# Fitting a minibinder to a cyanovirin-N domain

An acidic protein surface poses a chemical problem. Its carboxylates offer salt bridges and hydrogen bonds, but water already serves them well, and a binder has to pay for displacing it while also fitting the nonpolar patches in between. Here that surface belonged to a cyanovirin-N domain-containing protein from leotiomyceta, and its partner was a helical minibinder of 91 residues.

The target, possibly one domain of the full protein: MQLIAQSLVVLGIAAFSSLANAQTVAFGQELQNDDQTNHWVTWVDGEKACPGQQVLDVLTETPCGQPFNLGEVEYEFSGCSGDNGAPTVLLDSSGLQIGGCSANANNKINCHDGNHDIIKHGTCTIVNGS

The starting binder: SERDEAIEEILERLDELEEEVLELQSGGKKRSRAREALLVISILRTLSRKAANPEAPEARREELFERLQEKFERALKAVELVEKDAAEAAQ

The predicted pose of the binder on its target:
Amino acid sequence: MQLIAQSLVVLGIAAFSSLANAQTVAFGQELQNDDQTNHWVTWVDGEKACPGQQVLDVLTETPCGQPFNLGEVEYEFSGCSGDNGAPTVLLDSSGLQIGGCSANANNKINCHDGNHDIIKHGTCTIVNGS
Amino acid sequence: SERDEAIEEILERLDELEEEVLELQSGGKKRSRAREALLVISILRTLSRKAANPEAPEARREELFERLQEKFERALKAVELVEKDAAEAAQ
Repeated sequence: MQLIAQSLVVLGIAAFSSLANAQTVAFGQELQNDDQTNHWVTWVDGEKACPGQQVLDVLTETPCGQPFNLGEVEYEFSGCSGDNGAPTVLLDSSGLQIGGCSANANNKINCHDGNHDIIKHGTCTIVNGS
Repeated sequence: SERDEAIEEILERLDELEEEVLELQSGGKKRSRAREALLVISILRTLSRKAANPEAPEARREELFERLQEKFERALKAVELVEKDAAEAAQ
């Protein structure tokens, strides 16, 4: 089985590596336990959001214009003038567009262990080498 | 430079504010307000360091510095709420 999977994965390594290396940045909201306003949150889609997420400002503030790091890479959301203030553009540390963002169907993530739950709202796809 | 000096002063103030929040948080009340203050401080620290990055384009650093100055008031207000909660708990 593993040899067959490796053979398919040699052709599919390019496909898996494209999928795995075509980084996807997720965004959504972190639910609060008290009467506090929920926060924008971001993480690498496909990895555990909890506890790997970066918590941004409250939902009543735009997530645009607030740089954040996922690992050693700096990103910034842009294009937040539309519905619900959601981002439509992902920028790199120089302010250049490196990806586009779109809303997905909302998906609740139960974080457990004292972590705040998250509702995923959408994703941004990063194009390497932009 | 004047901007770099202002950023360093902001970073020192953020360190002081964070220490105060952590001290007041150990009093055990309204943890969500203390968490909120710490998050705003963290956002400002990130803006400060990116605005001070000598490898970043000058226009980017100026833009980030403006955002830092605009958001700094939110840190002061967030800490003020933590202080008020601690004062109420002491009554």

All structures and changes in binding were computed, not measured. The binder faced the target with its second and third helices. Each variant was compared with the baseline, meaning the best design up to that point.

## R33K

The modeled complex suggested that R33K left binding about where it started. The binder's Arg33, on helix 2, only grazed the target's Gln36, and lysine did the same with the same charge. The starting design remained the baseline.

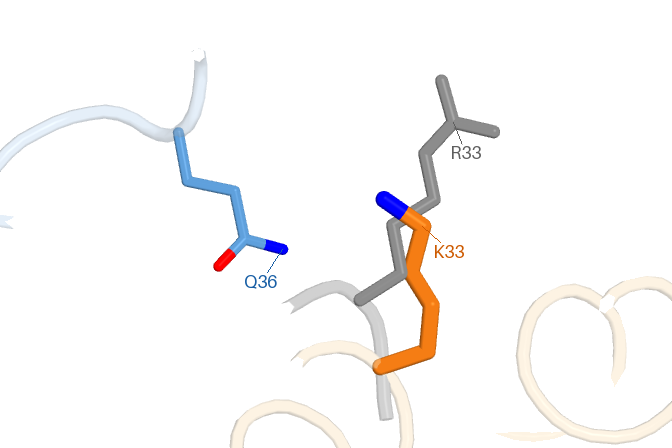
R33K beside the target's Gln36, with the old side chain in gray, the new one in orange and the target in blue. These views use one predicted model apiece and draw its polar contacts as dashes; the text follows the consensus of the predictions, so the two can differ.

## K50A

Adding K50A was predicted to make binding much tighter. On helix 2, Lys50 had rested against the target's Pro67, hydrogen-bonded to Asn69 and formed a salt bridge with Glu74. Alanine kept only the proline contact. Elsewhere, the binder's Pro57 and Arg60 settled against the target loop around Ser94, while its Lys71 lost a salt bridge to Asp57.

Giving up polar contacts can pay if a long side chain is costly to accommodate, and alanine may have let the binder seat itself better. K50A joined the baseline.

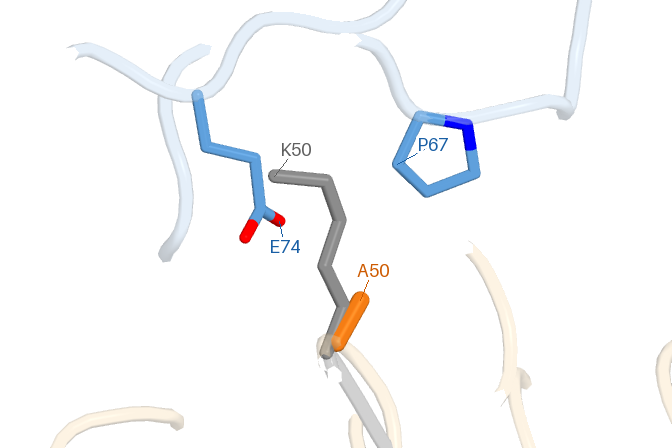
K50A near the target's Pro67 and Glu74, with the old binder laid onto the new pose.

## A50Y

The short version for A50Y: much worse predicted binding. Tyrosine touched the target's Pro67 and hydrogen-bonded to Asn69 and Glu74, but the binder's Arg60 no longer lay against the target's Ser93. Both lysine and tyrosine made richer contacts here than alanine and fared far worse, which suggested that space was the constraint. Ala50 stayed.

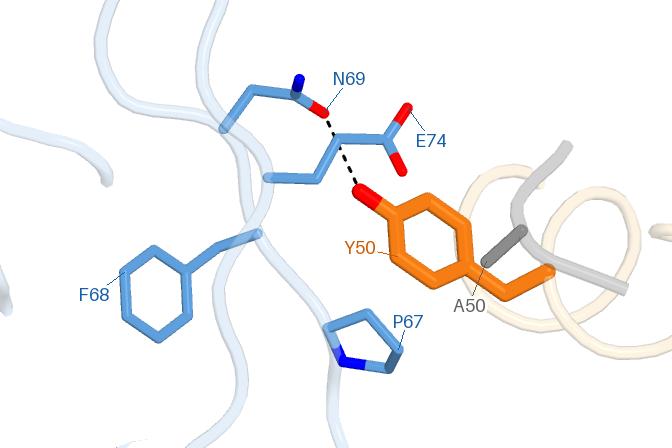
A50Y with the target's Pro67, Phe68, Asn69 and Glu74.

## L39S

L39S: little change in predicted binding. Leu39, on helix 2, had leaned on the target's His39 and Val55, which serine scarcely reached. New contacts elsewhere, including a salt bridge from the binder's Lys71 to the target's Asp57, may have offset the loss. The baseline kept leucine.

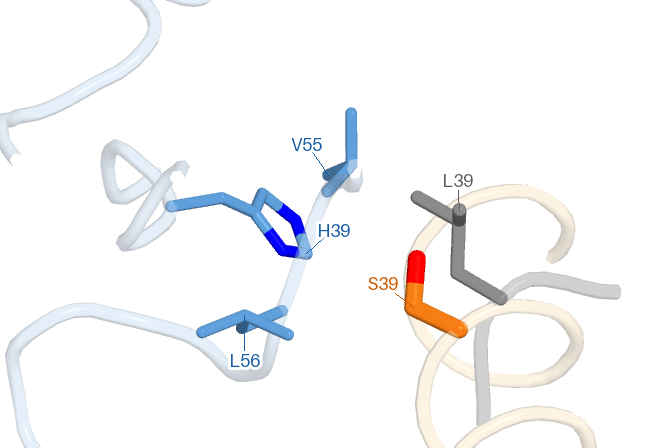
L39S with the target's His39, Val55 and Leu56.

## L47D

The model indicated that L47D loosened binding sharply. Leu47, also on helix 2, had sat against the target's Pro67, whereas aspartate only skimmed Gln66 and Pro67. A proline ring offers a nonpolar surface, so the mutation probably both removed useful packing and put a charge where it was poorly tolerated. It was dropped.

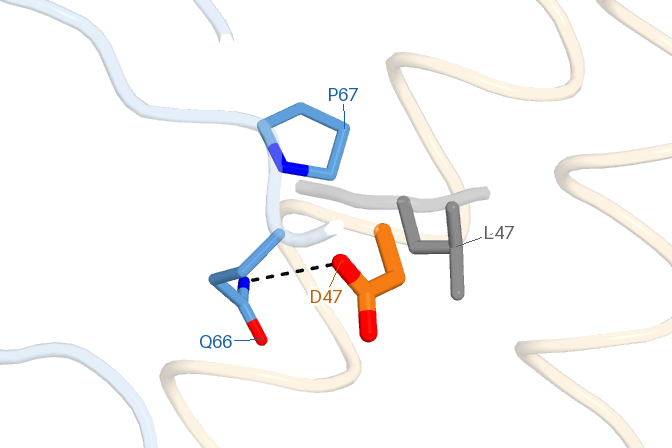
L47D with the target's Gln66 and Pro67.

## E63R

With E63R added, binding was expected to be tighter. Glu63, on helix 3, had no lasting contact with the target, while arginine formed a salt bridge to the target's Glu76. The binder's Arg67 gave up its own bridge to that residue, and Lys71 regained the target's Asp57. The benefit could have come from the new pairing or from removing a negative charge near an acidic surface. E63R was carried forward.

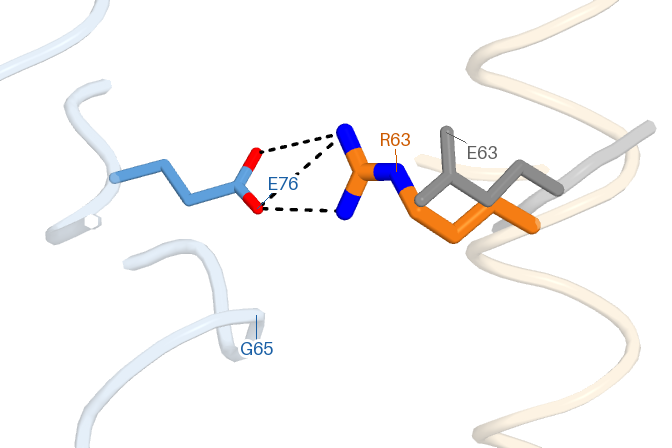
E63R with the target's Gly65 and Glu76.

## E36Y

In brief, E36Y was predicted to improve binding. Glu36, on helix 2, had hydrogen-bonded to the target's His39 but sat close to the like charge of Asp57. Tyrosine hydrogen-bonded to Asp57 instead and lay across Asp35, His39, Asp57 and Val58. Nearby, the binder's Ser32 and Arg35 came against the target's Asp35, although Arg35 lost its salt bridge to Glu30.

The neutral ring plausibly relieved repulsion while covering more surface. E36Y joined K50A and E63R in the baseline.

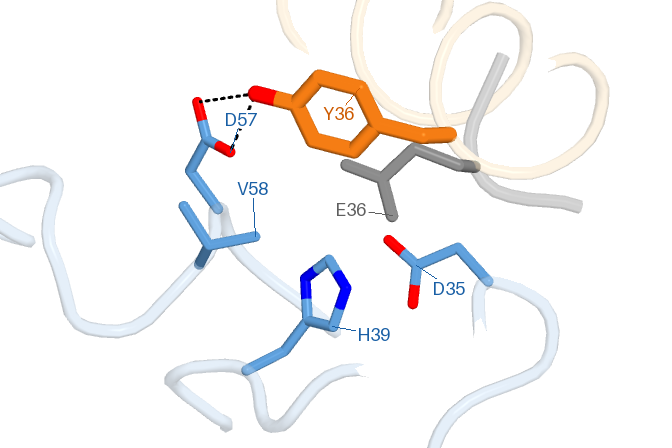
E36Y with the target's Asp35, His39, Asp57 and Val58.

## R63A

R63A: about the same computed binding. Alanine lost the salt bridge to the target's Glu76, and the binder's Arg67 took it back. This hinted that E63R had helped mainly by removing glutamate, though the comparison now included Tyr36. Arg63 was retained.

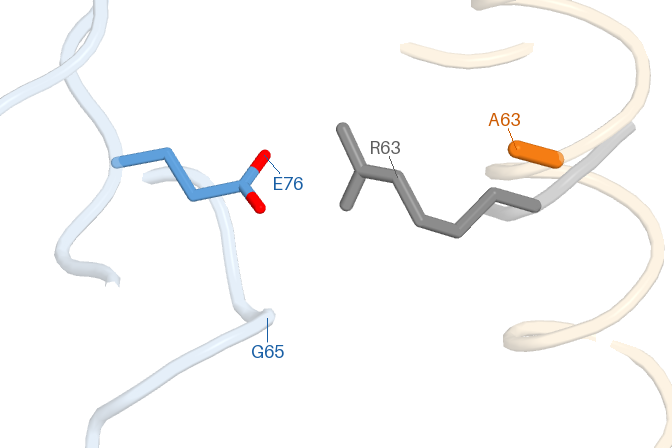
R63A with the target's Gly65 and Glu76.

## I43M

The modeled complex suggested that I43M hardly altered binding. Like isoleucine, methionine at this helix 2 position nestled against the target's Leu56, Asp57 and Gln66, and the backbone hydrogen bond to Gln66 survived. Some contacts shifted elsewhere, but either hydrophobic side chain seemed to fit. Ile43 stayed.

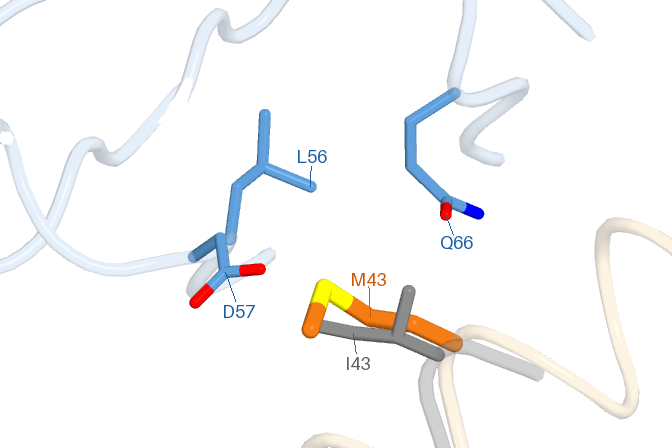
I43M with the target's Leu56, Asp57 and Gln66.

## L64A

Introducing L64A was predicted to make binding far weaker. Leu64 had reached from helix 3 to the target's Pro67, and alanine fell short. Farther off, the binder's Leu39 lost the target's His39 and Val55, and its Tyr36 no longer rested on Asp57. Leu64 may therefore have helped position the whole binder, and it remained in the baseline.

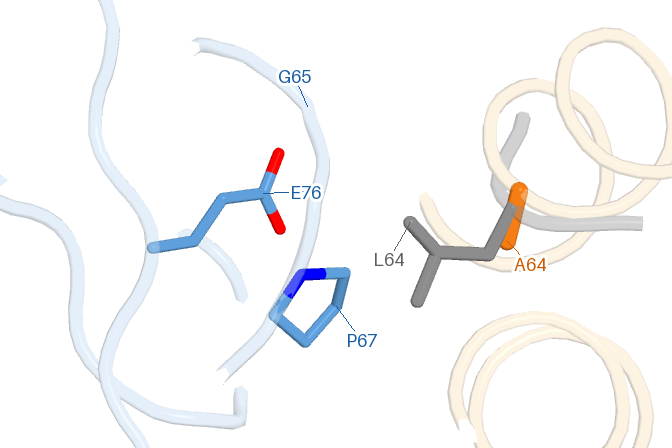
L64A with the target's Gly65, Pro67 and Glu76.

## S32Y

The short version for S32Y: likely no real change. Ser32, on helix 2, touched the target's Asp35 and Gln36, and the much larger tyrosine found no additional partners. The mutation was not kept.

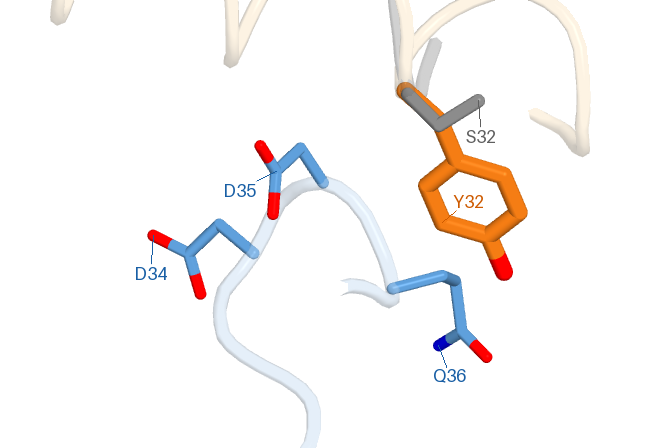
S32Y with the target's Asp34, Asp35 and Gln36.

## R63N

R63N: a similar binder, by prediction. Asparagine made no persistent contact, and the binder's Arg67 again picked up the target's Glu76. Another neutral replacement being tolerated supported the idea that position 63 did not need a positive charge. The baseline was unchanged.

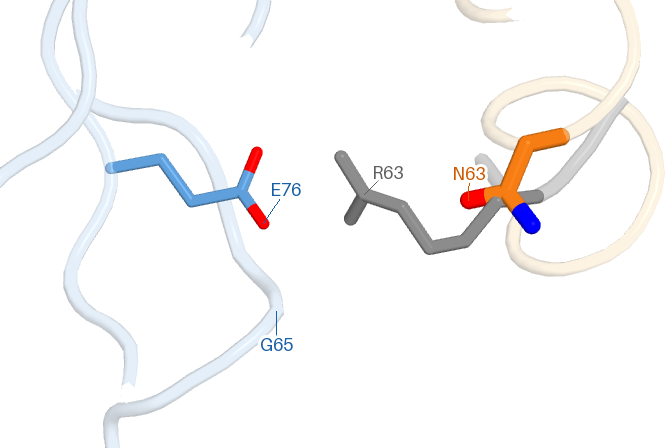
R63N with the target's Gly65 and Glu76.

## R74K

In the model, R74K bound about as well as the baseline. Arg74, on helix 3, formed salt bridges with the target's Asp57 and Glu61, and lysine preserved them, as its shared charge allowed. Arginine stayed.

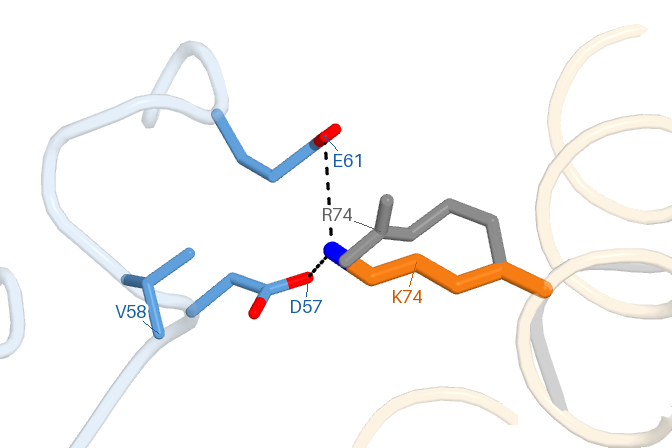
R74K with the target's Asp57, Val58 and Glu61.

## S32L

Adding S32L was expected to make little difference to binding. Leucine met the target's Asp35 and Gln36 just as serine had, and this polar loop apparently offered no reward for a greasier neighbor. Serine was retained.

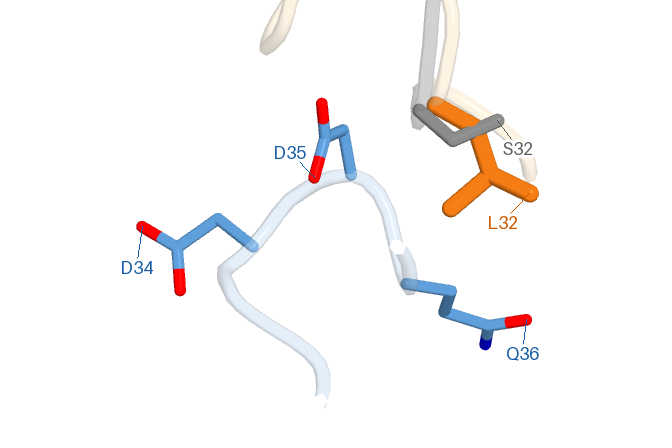
S32L with the target's Asp34, Asp35 and Gln36.

## R74I

In short, R74I left predicted binding about the same. Isoleucine abandoned the salt bridges to the target's Asp57 and Glu61 and merely brushed the latter. The lost contacts alone did not explain this, though such pairings may gain little over leaving the charges in water. The baseline kept Arg74.

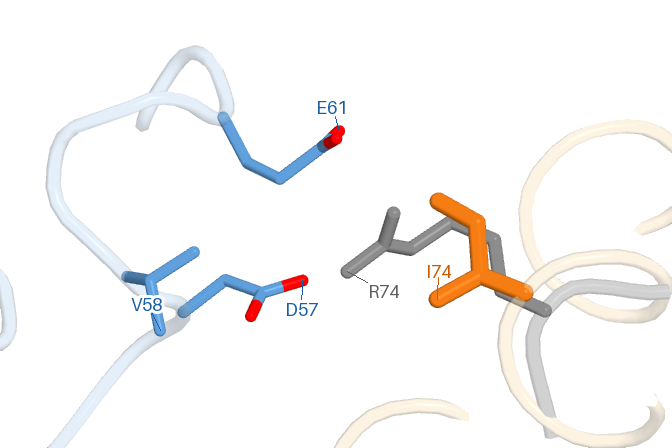
R74I with the target's Asp57, Val58 and Glu61.

## S32H

S32H: no appreciable change in modeled binding. Histidine contacted the target's Asp35 and Gln36, as serine, tyrosine and leucine all had, so the position appeared permissive. The mutation was not adopted.

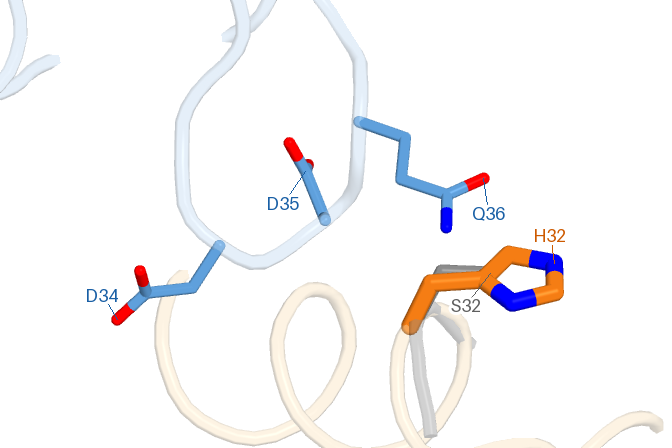
S32H with the target's Asp34, Asp35 and Gln36.

## K50A, E63R and E36Y together

The best design combined these three mutations and was predicted to bind far better than the start, with a confidently modeled interface.

Its sequence: SERDEAIEEILERLDELEEEVLELQSGGKKRSRARYALLVISILRTLSRAAANPEAPEARRERLFERLQEKFERALKAVELVEKDAAEAAQ

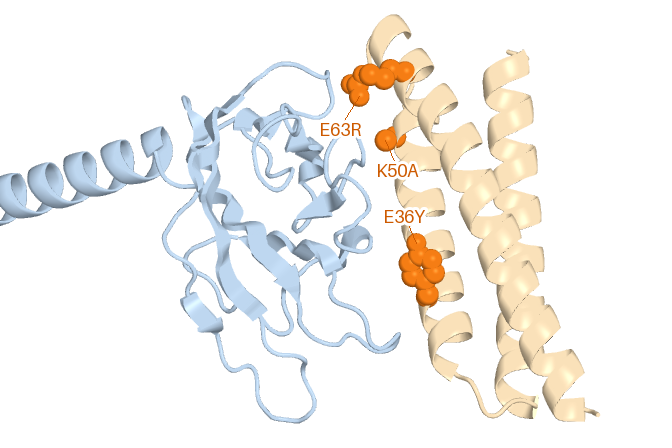
The whole final complex, with the target in pale blue, the binder in pale orange and the side chains changed by E36Y, K50A and E63R as orange spheres.

## What this target asked of a binder

The predictions favored a close nonpolar fit around the target's Pro67, with leucines at binder positions 47 and 64 and a small alanine at 50. The choices to avoid were aspartate at 47, a shortened side chain at 64, and bulky lysine or tyrosine at 50, whatever polar contacts they offered.

Near the target's Asp57 and Glu76, the predictions favored removing the binder's glutamates. Tyrosine suited position 36, while arginine, alanine and asparagine served about equally at 63. Position 43 accepted either hydrophobic residue tried, and 32, 33, 39 and 74 tolerated their replacements. Overall, the models rewarded snug packing at the proline and less negative charge facing the target, with individual salt bridges often proving dispensable.